User: The target is a DUF6848 domain-containing protein from Desulfobacterales.

Target sequence: MAQTSPIENTEEQAATGPKYKAFTHDFFDSFSEQDVSVSLRFAQPGAKSTERAQKQMMKSPTLALKNLCAGSVHPDDKALMTEKFEAFPGLASTFGGALLKACGFGDLGN

Starting minibinder: SIEDEVERIAKKIVPKLSSRILQEIALAIIEILVFLEQNYGKSPLGQLIMRTLFRVLQVIFDQLKENRERARRANQ

Folding the sequences together gives this model.
């Protein structure tokens, strides 16, 4: 029935690239005294991206996590991510850590 | 050196820990490394601690990779 046209749905999803998942972080910003909520969509990091992040970790943990996020973020969220990471530098490690945890440090995600 | 001794100890302990535990330890080390980089990155003591933690983190990453390959072979 409706399942007899899976090609159209499958073609849109499979042909257009990776699947994205939203990661949300809520925190209180003491300087503005406001609650802040940042939601960004990320695809699962690939093996090359994860390996690069592991090697970069030796030189700069912050840069490694920032680059991991940049390589995995949904294109439409990239400008928002850049803005929020500049405003709240700790978010790069928050979201980067969440990405590493979600892919099990490459245990099954690669 | 201190880095060498800590790495030696890590190589004895890390293989005894599960991948789940190793992942949580790695996340904790990464958080500490970010903190040290931002607050003590130019301090000689901060740099020594960071180098030492990088040695432990590398041992953990190597063990996690070995664990994945062992699990993959077991499923073949």
């Amino acid at each position: 029935m409706a399942q007899t046209s899976p090609i159209e749905n499958t073609e849109e999803q499979a042909a257009t690239g990776p699947k994205y998942k939203a990661f949300t972080h809520d925190f209180f910003d003491s300087f503005s005294e406001q609650d802040v909520s940042v939601s960004l969509r990320f695809a699962q990091p690939g093996a090359k991206s994860t390996e690069r992040a592991q090697k970069q970790m030796m030189k700069s943990p912050t840069l490694a996590l920032k680059n991991l996020c940049a390589g995995s973020v949904h294109p439409d969220d990239k400008a928002l991510m850049t803005e929020k990471f500049e405003a709240f530098p700790g978010l790069a490690s928050t979201f980067g850590g969440a990405l590493l945890k979600a892919c099990g440090f490459g245990d099954l995600g690669n | 050196s201190i880095e060498d001794e800590v790495e030696r100890i890590a190589k004895k302990i890390v293989p005894k820990l599960s991948s789940r535990i190793l992942q949580e330890i790695a996340l904790a080390i990464i958080e500490i490394l970010v903190f040290l980089e931002q607050n003590y990155g130019k301090s000689p003591l901060g740099q020594l601690i960071m180098r030492t933690l990088f040695r432990v983190l590398q041992v953990i990453f190597d063990q996690l990779k070995e664990n994945r390959e062992r699990a993959r072979r077991a499923n073949q």

Nothing here has been assayed, so the structures and all effects on binding are a model's predictions.

Is the binder with Q38->M and T52->I an improvement over the starting design?

Model: Yes, a predicted improvement. On binder helix 2, Q38 only grazes target T62, whereas M38 packs against it, as binder V34 now does too. Position 52, on helix 3, makes no steady contact either way. A nonpolar side chain may suit threonine's methyl group, though neither edit is tested alone. Both carry forward into the parent, the best design so far.

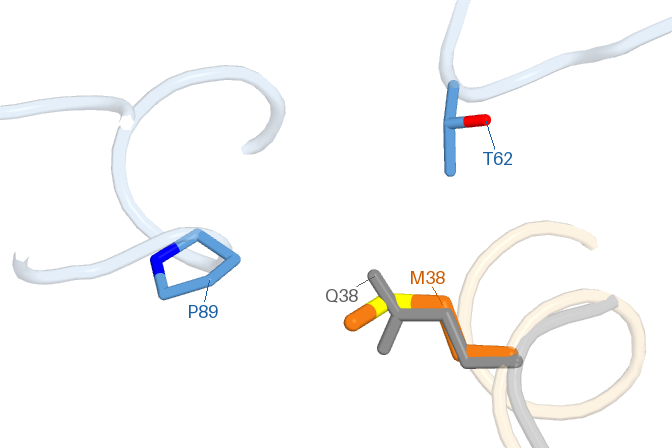
Binder Q38->M near target T62 and P89, with the old side chain gray, the new one orange and target residues blue. Only one of the repeated predictions is pictured each time, with dashes for its possible hydrogen bonds; the description keeps to bonds found in a majority of the models.

User: I'm worried V34->N with N75->D might wreck binding. Should I be?

Model: Yes, binding is predicted to worsen sharply. On helix 2, N34 keeps valine's contacts with target P61 and S93 but trades packing on T62 for hydrogen bonds, and binder M38 loses T62. Position 75, ending helix 3, has no steady contact. The new bonds may not repay the cost of burying an amide.

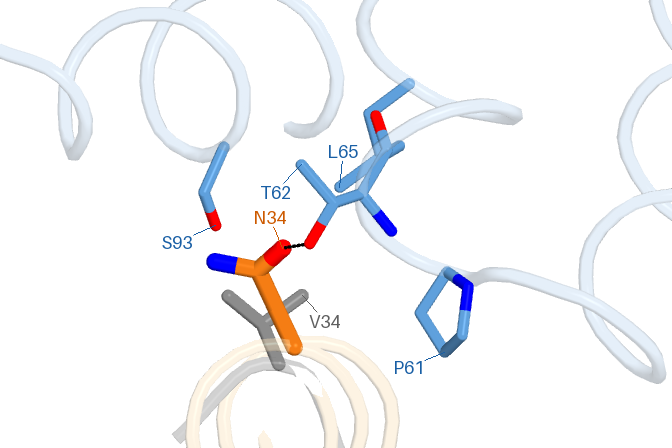
Binder V34->N beside target P61, T62, L65 and S93.

User: Would A26->I with F54->Y make it bind any differently from the parent?

Model: Yes, much more weakly, by prediction. On helix 2, I26 touches target F105 as alanine does. On helix 3, Y54 keeps phenylalanine's contact with target M58 but loses P61. Either extra bulk at 26 or a hydroxyl on a nonpolar patch could be responsible.

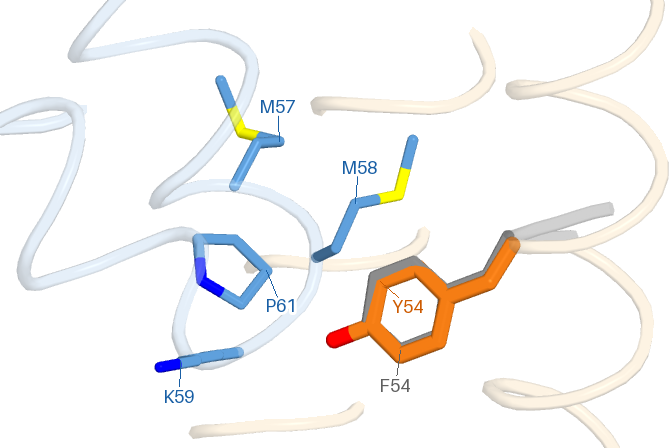
Binder F54->Y near target M57, M58 and P61.

User: Should E37->D be considered a gain-of-binding variant?

Model: No, it is predicted to lose binding. Binder E37, on helix 2, hydrogen-bonds to target S60 and T62, including the T62 backbone. Aspartate keeps the charge but hardly reaches them, and binder V34 and M38 also lose T62. Glutamate's extra carbon seems to matter.

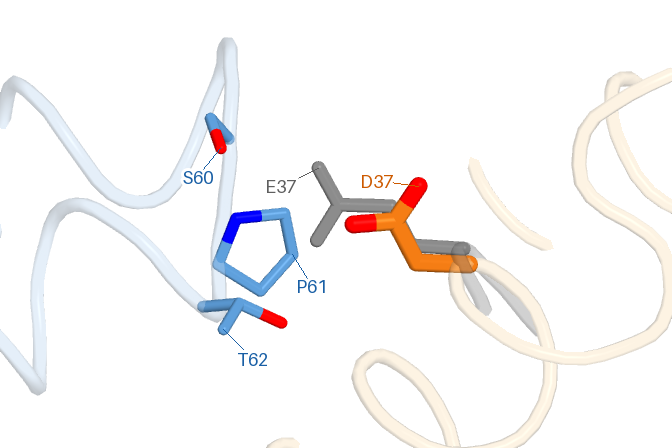
Binder E37->D facing target S60, P61 and T62.

User: Does I30->P with L33->P improve on the parent?

Model: No, it's a large predicted step backward, and the model cannot place the binder reliably. In the parent, I30 lies against target M57 and F105, and L33 against P61. Proline lacks the backbone hydrogen a helix needs, so these edits probably distort helix 2.

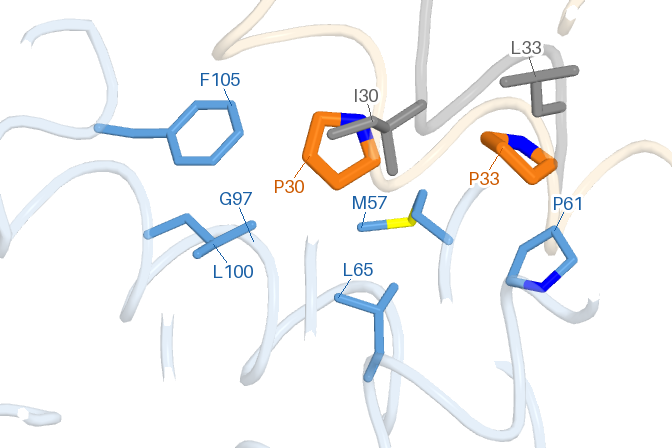
Binder I30->P and L33->P near target M57, P61 and F105.

User: Should I worry about L27->R with I30->G?

Model: Yes, predicted binding falls steeply, and the binder shifts position. On helix 2, L27 packs against target G97, K101 and F105, while R27 loses F105 and brings a positive charge close to K101. G30 gives up isoleucine's contacts with M57 and F105. Repulsion and lost packing may both contribute.

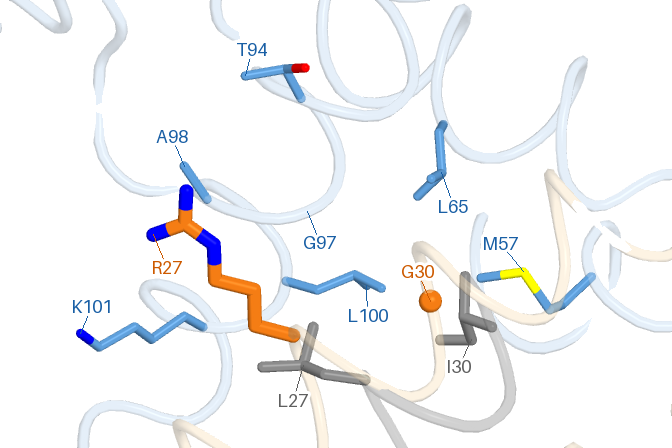
Binder L27->R and I30->G near target M57, G97 and K101.

User: Would L33->F with F54->M change binding?

Model: Yes, it is predicted to be much weaker. Binder F33 still touches target P61, but M54 keeps only M58, losing P61. Binder V34 loses T62, and a new salt bridge from binder K65 to target E51 doesn't compensate. The pair may fit poorly around P61, though their effects aren't separated here.

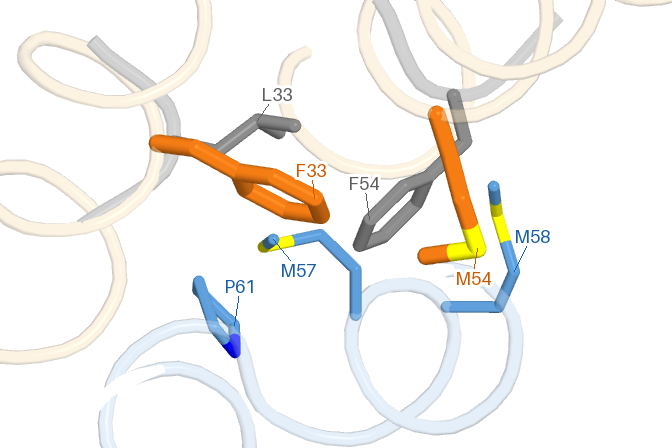
Binder L33->F and F54->M near target M57, M58 and P61.

User: Does E37->M count as a gain of binding?

Model: No, it is a large predicted loss, with no dependable placement on the target. Methionine has roughly glutamate's length but cannot replace its hydrogen bonds to target S60 and T62. Taken with the aspartate result, this suggests position 37 needs both reach and a polar tip.

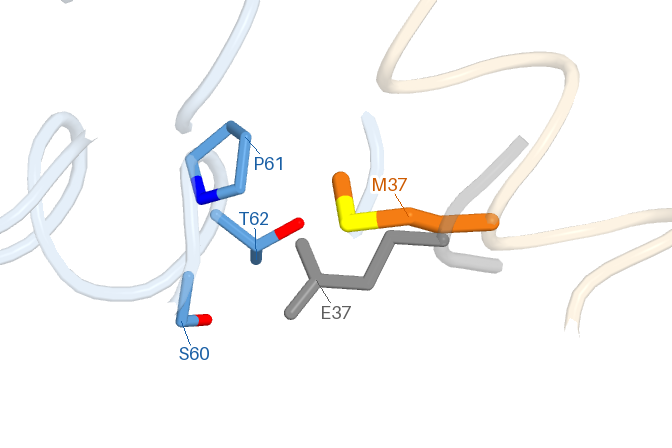
Binder E37->M near target S60, P61 and T62.

User: Is I2->F with M38->L an improvement over the parent?

Model: Yes, it is predicted to be, and both edits carry forward. L38 rests on target T62 as methionine does, and binder F61 gains contact with target M57. Position 2, on helix 1, has no steady contact before or after. Leucine may fit more snugly, but the contacts don't settle which edit helps.

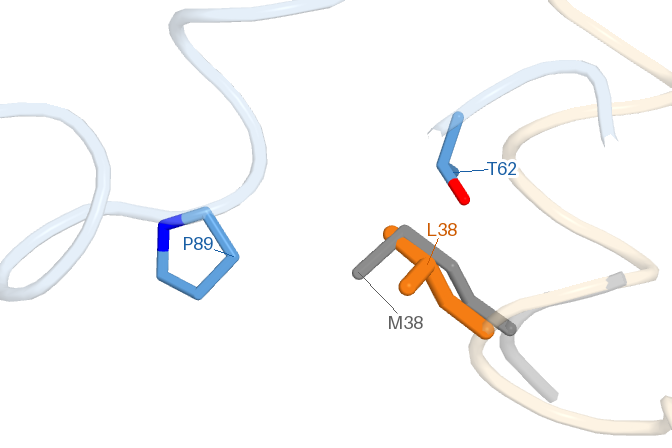
Binder M38->L beside target T62 and P89.

User: I'm worried L33->F with F54->D might hurt binding. Should I be?

Model: Yes, the predicted damage is large. Binder F33 extends from target P61 onto M57 and M58, but D54 loses P61, and binder L57 and Q58 come off target M58. A charge probably suits this nonpolar patch poorly, although L33->F is now common to two unfavorable pairs.

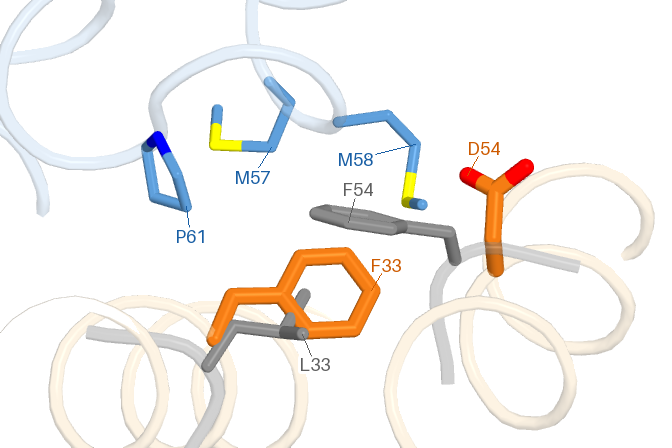
Binder L33->F and F54->D near target M57, M58 and P61.

User: Would L27->D with M50->F bind any differently?

Model: Yes, far more weakly in the model. D27 loses leucine's packing against target G97, K101 and F105, and forms no steady contact despite the lysine's opposite charge. On helix 3, M50 just brushes target P61, whereas F50 packs on P61 and M58, but binder F54 loses P61. Position 27 seems to need nonpolar bulk, and F50 may crowd its neighbors.

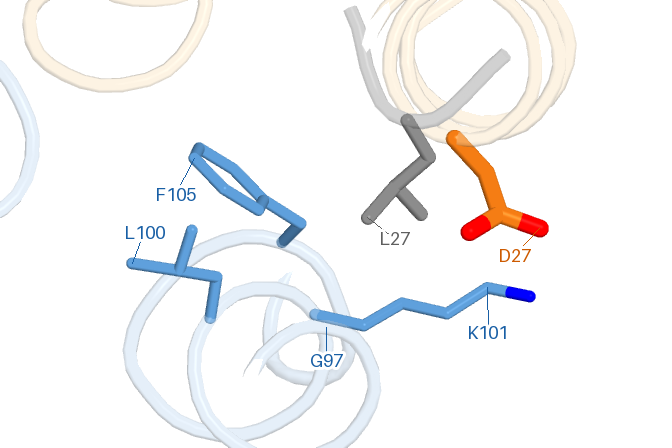
Binder L27->D near target G97, K101 and F105.

User: Should V34->L with R68->L be considered a gain-of-binding variant?

Model: No, it loses heavily by prediction, and the binder's position becomes uncertain. Binder V34 sits against target P61, T62 and S93, where leucine may be too large. R68, on helix 3, hydrogen-bonds to the backbone of target F105 and G106, which a leucine side chain cannot do. Either edit could be responsible.

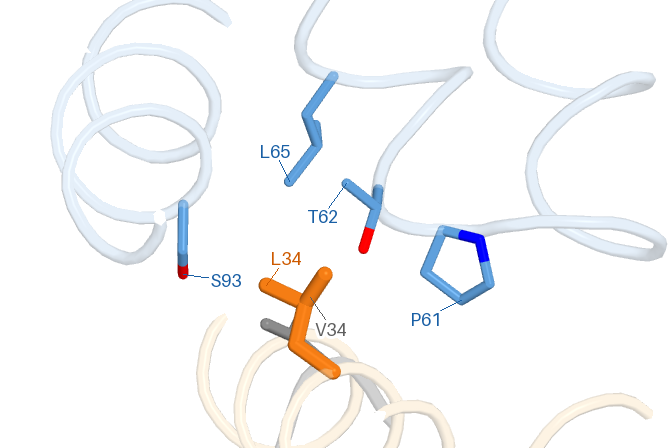
Binder V34->L near target P61, T62 and S93.

User: Is E37->A with R68->P an improvement?

Model: No, it's a major predicted step backward, with no trustworthy bound structure. Alanine removes the side chain that bonds to target S60 and T62. Proline removes the one that bonds to the F105 and G106 backbone, and may also bend helix 3.

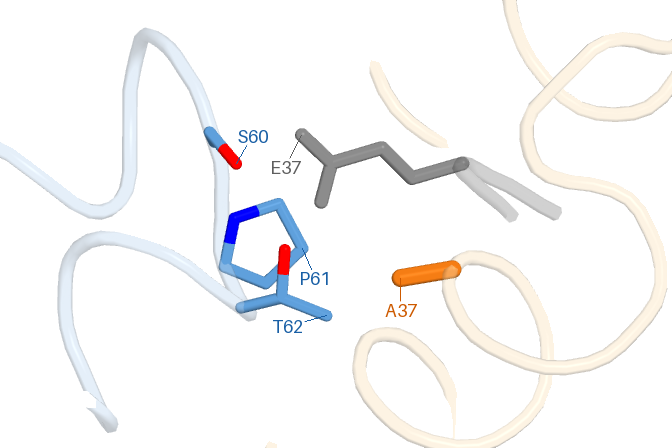
Binder E37->A near target S60, P61 and T62.

User: Should I be worried about L27->I with K65->Y?

Model: Yes, binding is predicted to worsen greatly. I27 keeps target K101 and F105 but loses G97, and binder Q23 moves its backbone hydrogen bond from target G104 to F105. On helix 3, Y65 loses lysine's faint contact with target E51. Leucine's shape may matter, but these small changes don't fully explain so large a drop.

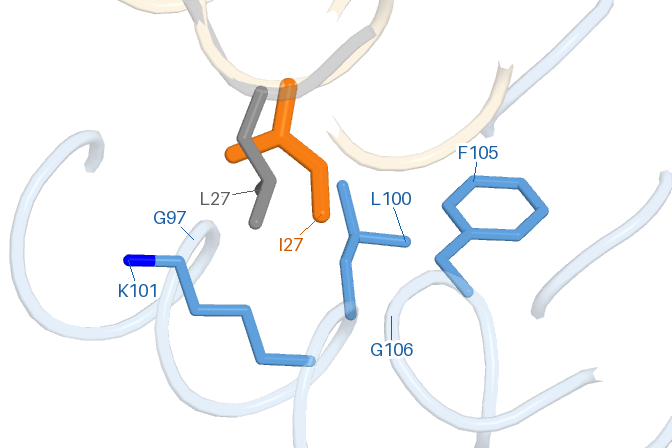
Binder L27->I near target G97, K101 and F105.

User: Would I30->E with F54->I leave binding any different?

Model: Yes, it is expected to be far weaker, and the model finds no convincing pose. In the parent, I30 packs on target M57, and F54 on M58 and P61. Glutamate would put a charge on that nonpolar surface, and isoleucine, branched near the backbone, may lack phenylalanine's reach.

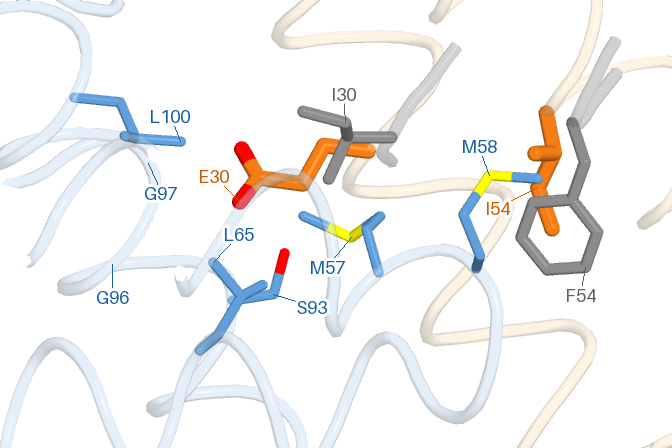
Binder I30->E and F54->I near target M57, M58 and L65.

User: Is R68->K a gain-of-binding variant?

Model: No, it is predicted to lose binding. Lysine touches target L108 but gives up arginine's hydrogen bonds to the F105 and G106 backbone and its packing on G106, D107 and N110. With the charge unchanged, arginine's broad, hydrogen-bonding tip is probably what suits this loop.

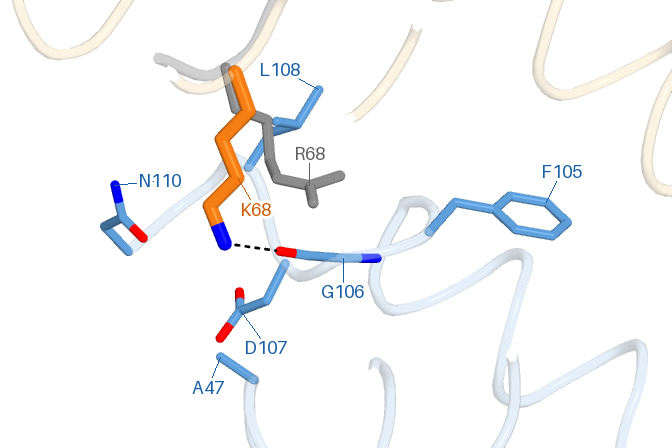
Binder R68->K near target F105, G106, D107 and L108.

User: Is F54->M alone an improvement over the parent?

Model: Yes, a predicted improvement, and it carries forward. M54 keeps phenylalanine's contacts with target M58 and P61, and binder M50 now packs on P61, though binder F61 loses target M57. A flexible nonpolar chain may fit this patch better. That casts suspicion on L33->F in the earlier pairing, although the parent has since changed.

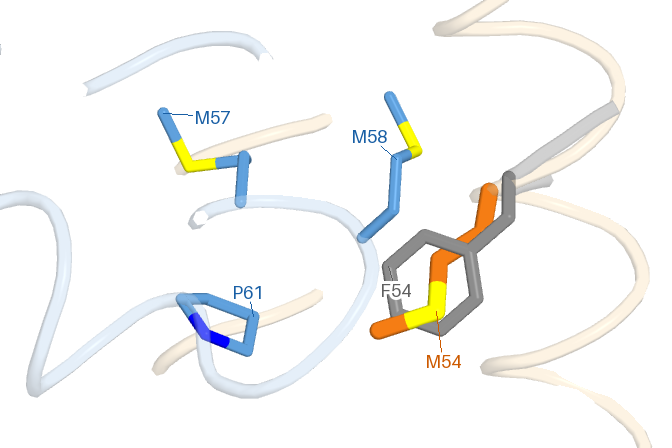
Binder F54->M beside target M57, M58 and P61.

User: I'm worried E31->A with L57->N might wreck binding. Should I be?

Model: Yes, predicted binding drops sharply. Position 31, on helix 2, only skims target S93 with either side chain. On helix 3, N57 loses leucine's packing on target M58, and binder F61 loses M58 too. That lost nonpolar cover is the likelier cause, though the edits aren't separated.

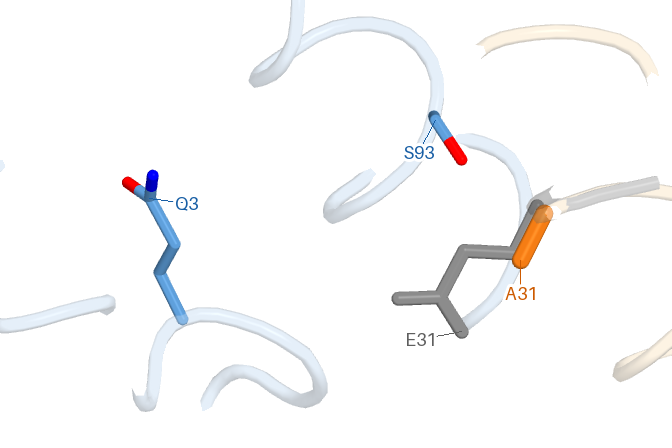
Binder E31->A near target Q3 and S93.

User: Which design is best overall, and what does this target want?

Model: The best carries I2->F, Q38->L, T52->I and F54->M. It is predicted to bind far better than the start, with a confidently modelled interface.

Final sequence: SFEDEVERIAKKIVPKLSSRILQEIALAIIEILVFLELNYGKSPLGQLIMRILMRVLQVIFDQLKENRERARRANQ

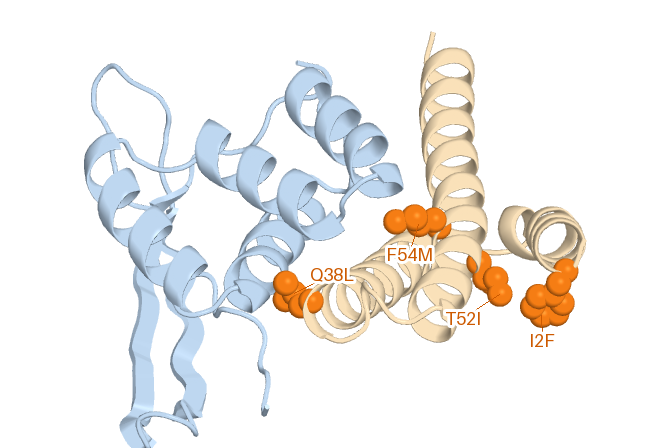
The final complex, with the target pale blue, the binder pale orange and side chains that differ from the start as orange spheres.

The predictions favor a nonpolar face on binder helices 2 and 3. Binder A26 and L27 meet target F105, I30 meets M57 and L65, and L33 and a small V34 meet P61. Binder M54, L57 and F61 cover target M58, with methionine preferred to phenylalanine at 54. Leucine suits 38, which rests on target P89 in the final model, though the edits at 38, 2 and 52 are never isolated.

They also favor long polar side chains around that face: binder E37 for target S60 and T62, and R68 for the F105 to D107 loop. Even aspartate and lysine, respectively, fall short. Binder Q23 bonds to the target G104 backbone and E24 pairs with K101, though neither is varied.

Judging mostly from paired edits, the predictions favor avoiding helix prolines, charged or polar replacements at 27, 30, 34, 54 and 57, and extra bulk at 26, 33, 34 and 50.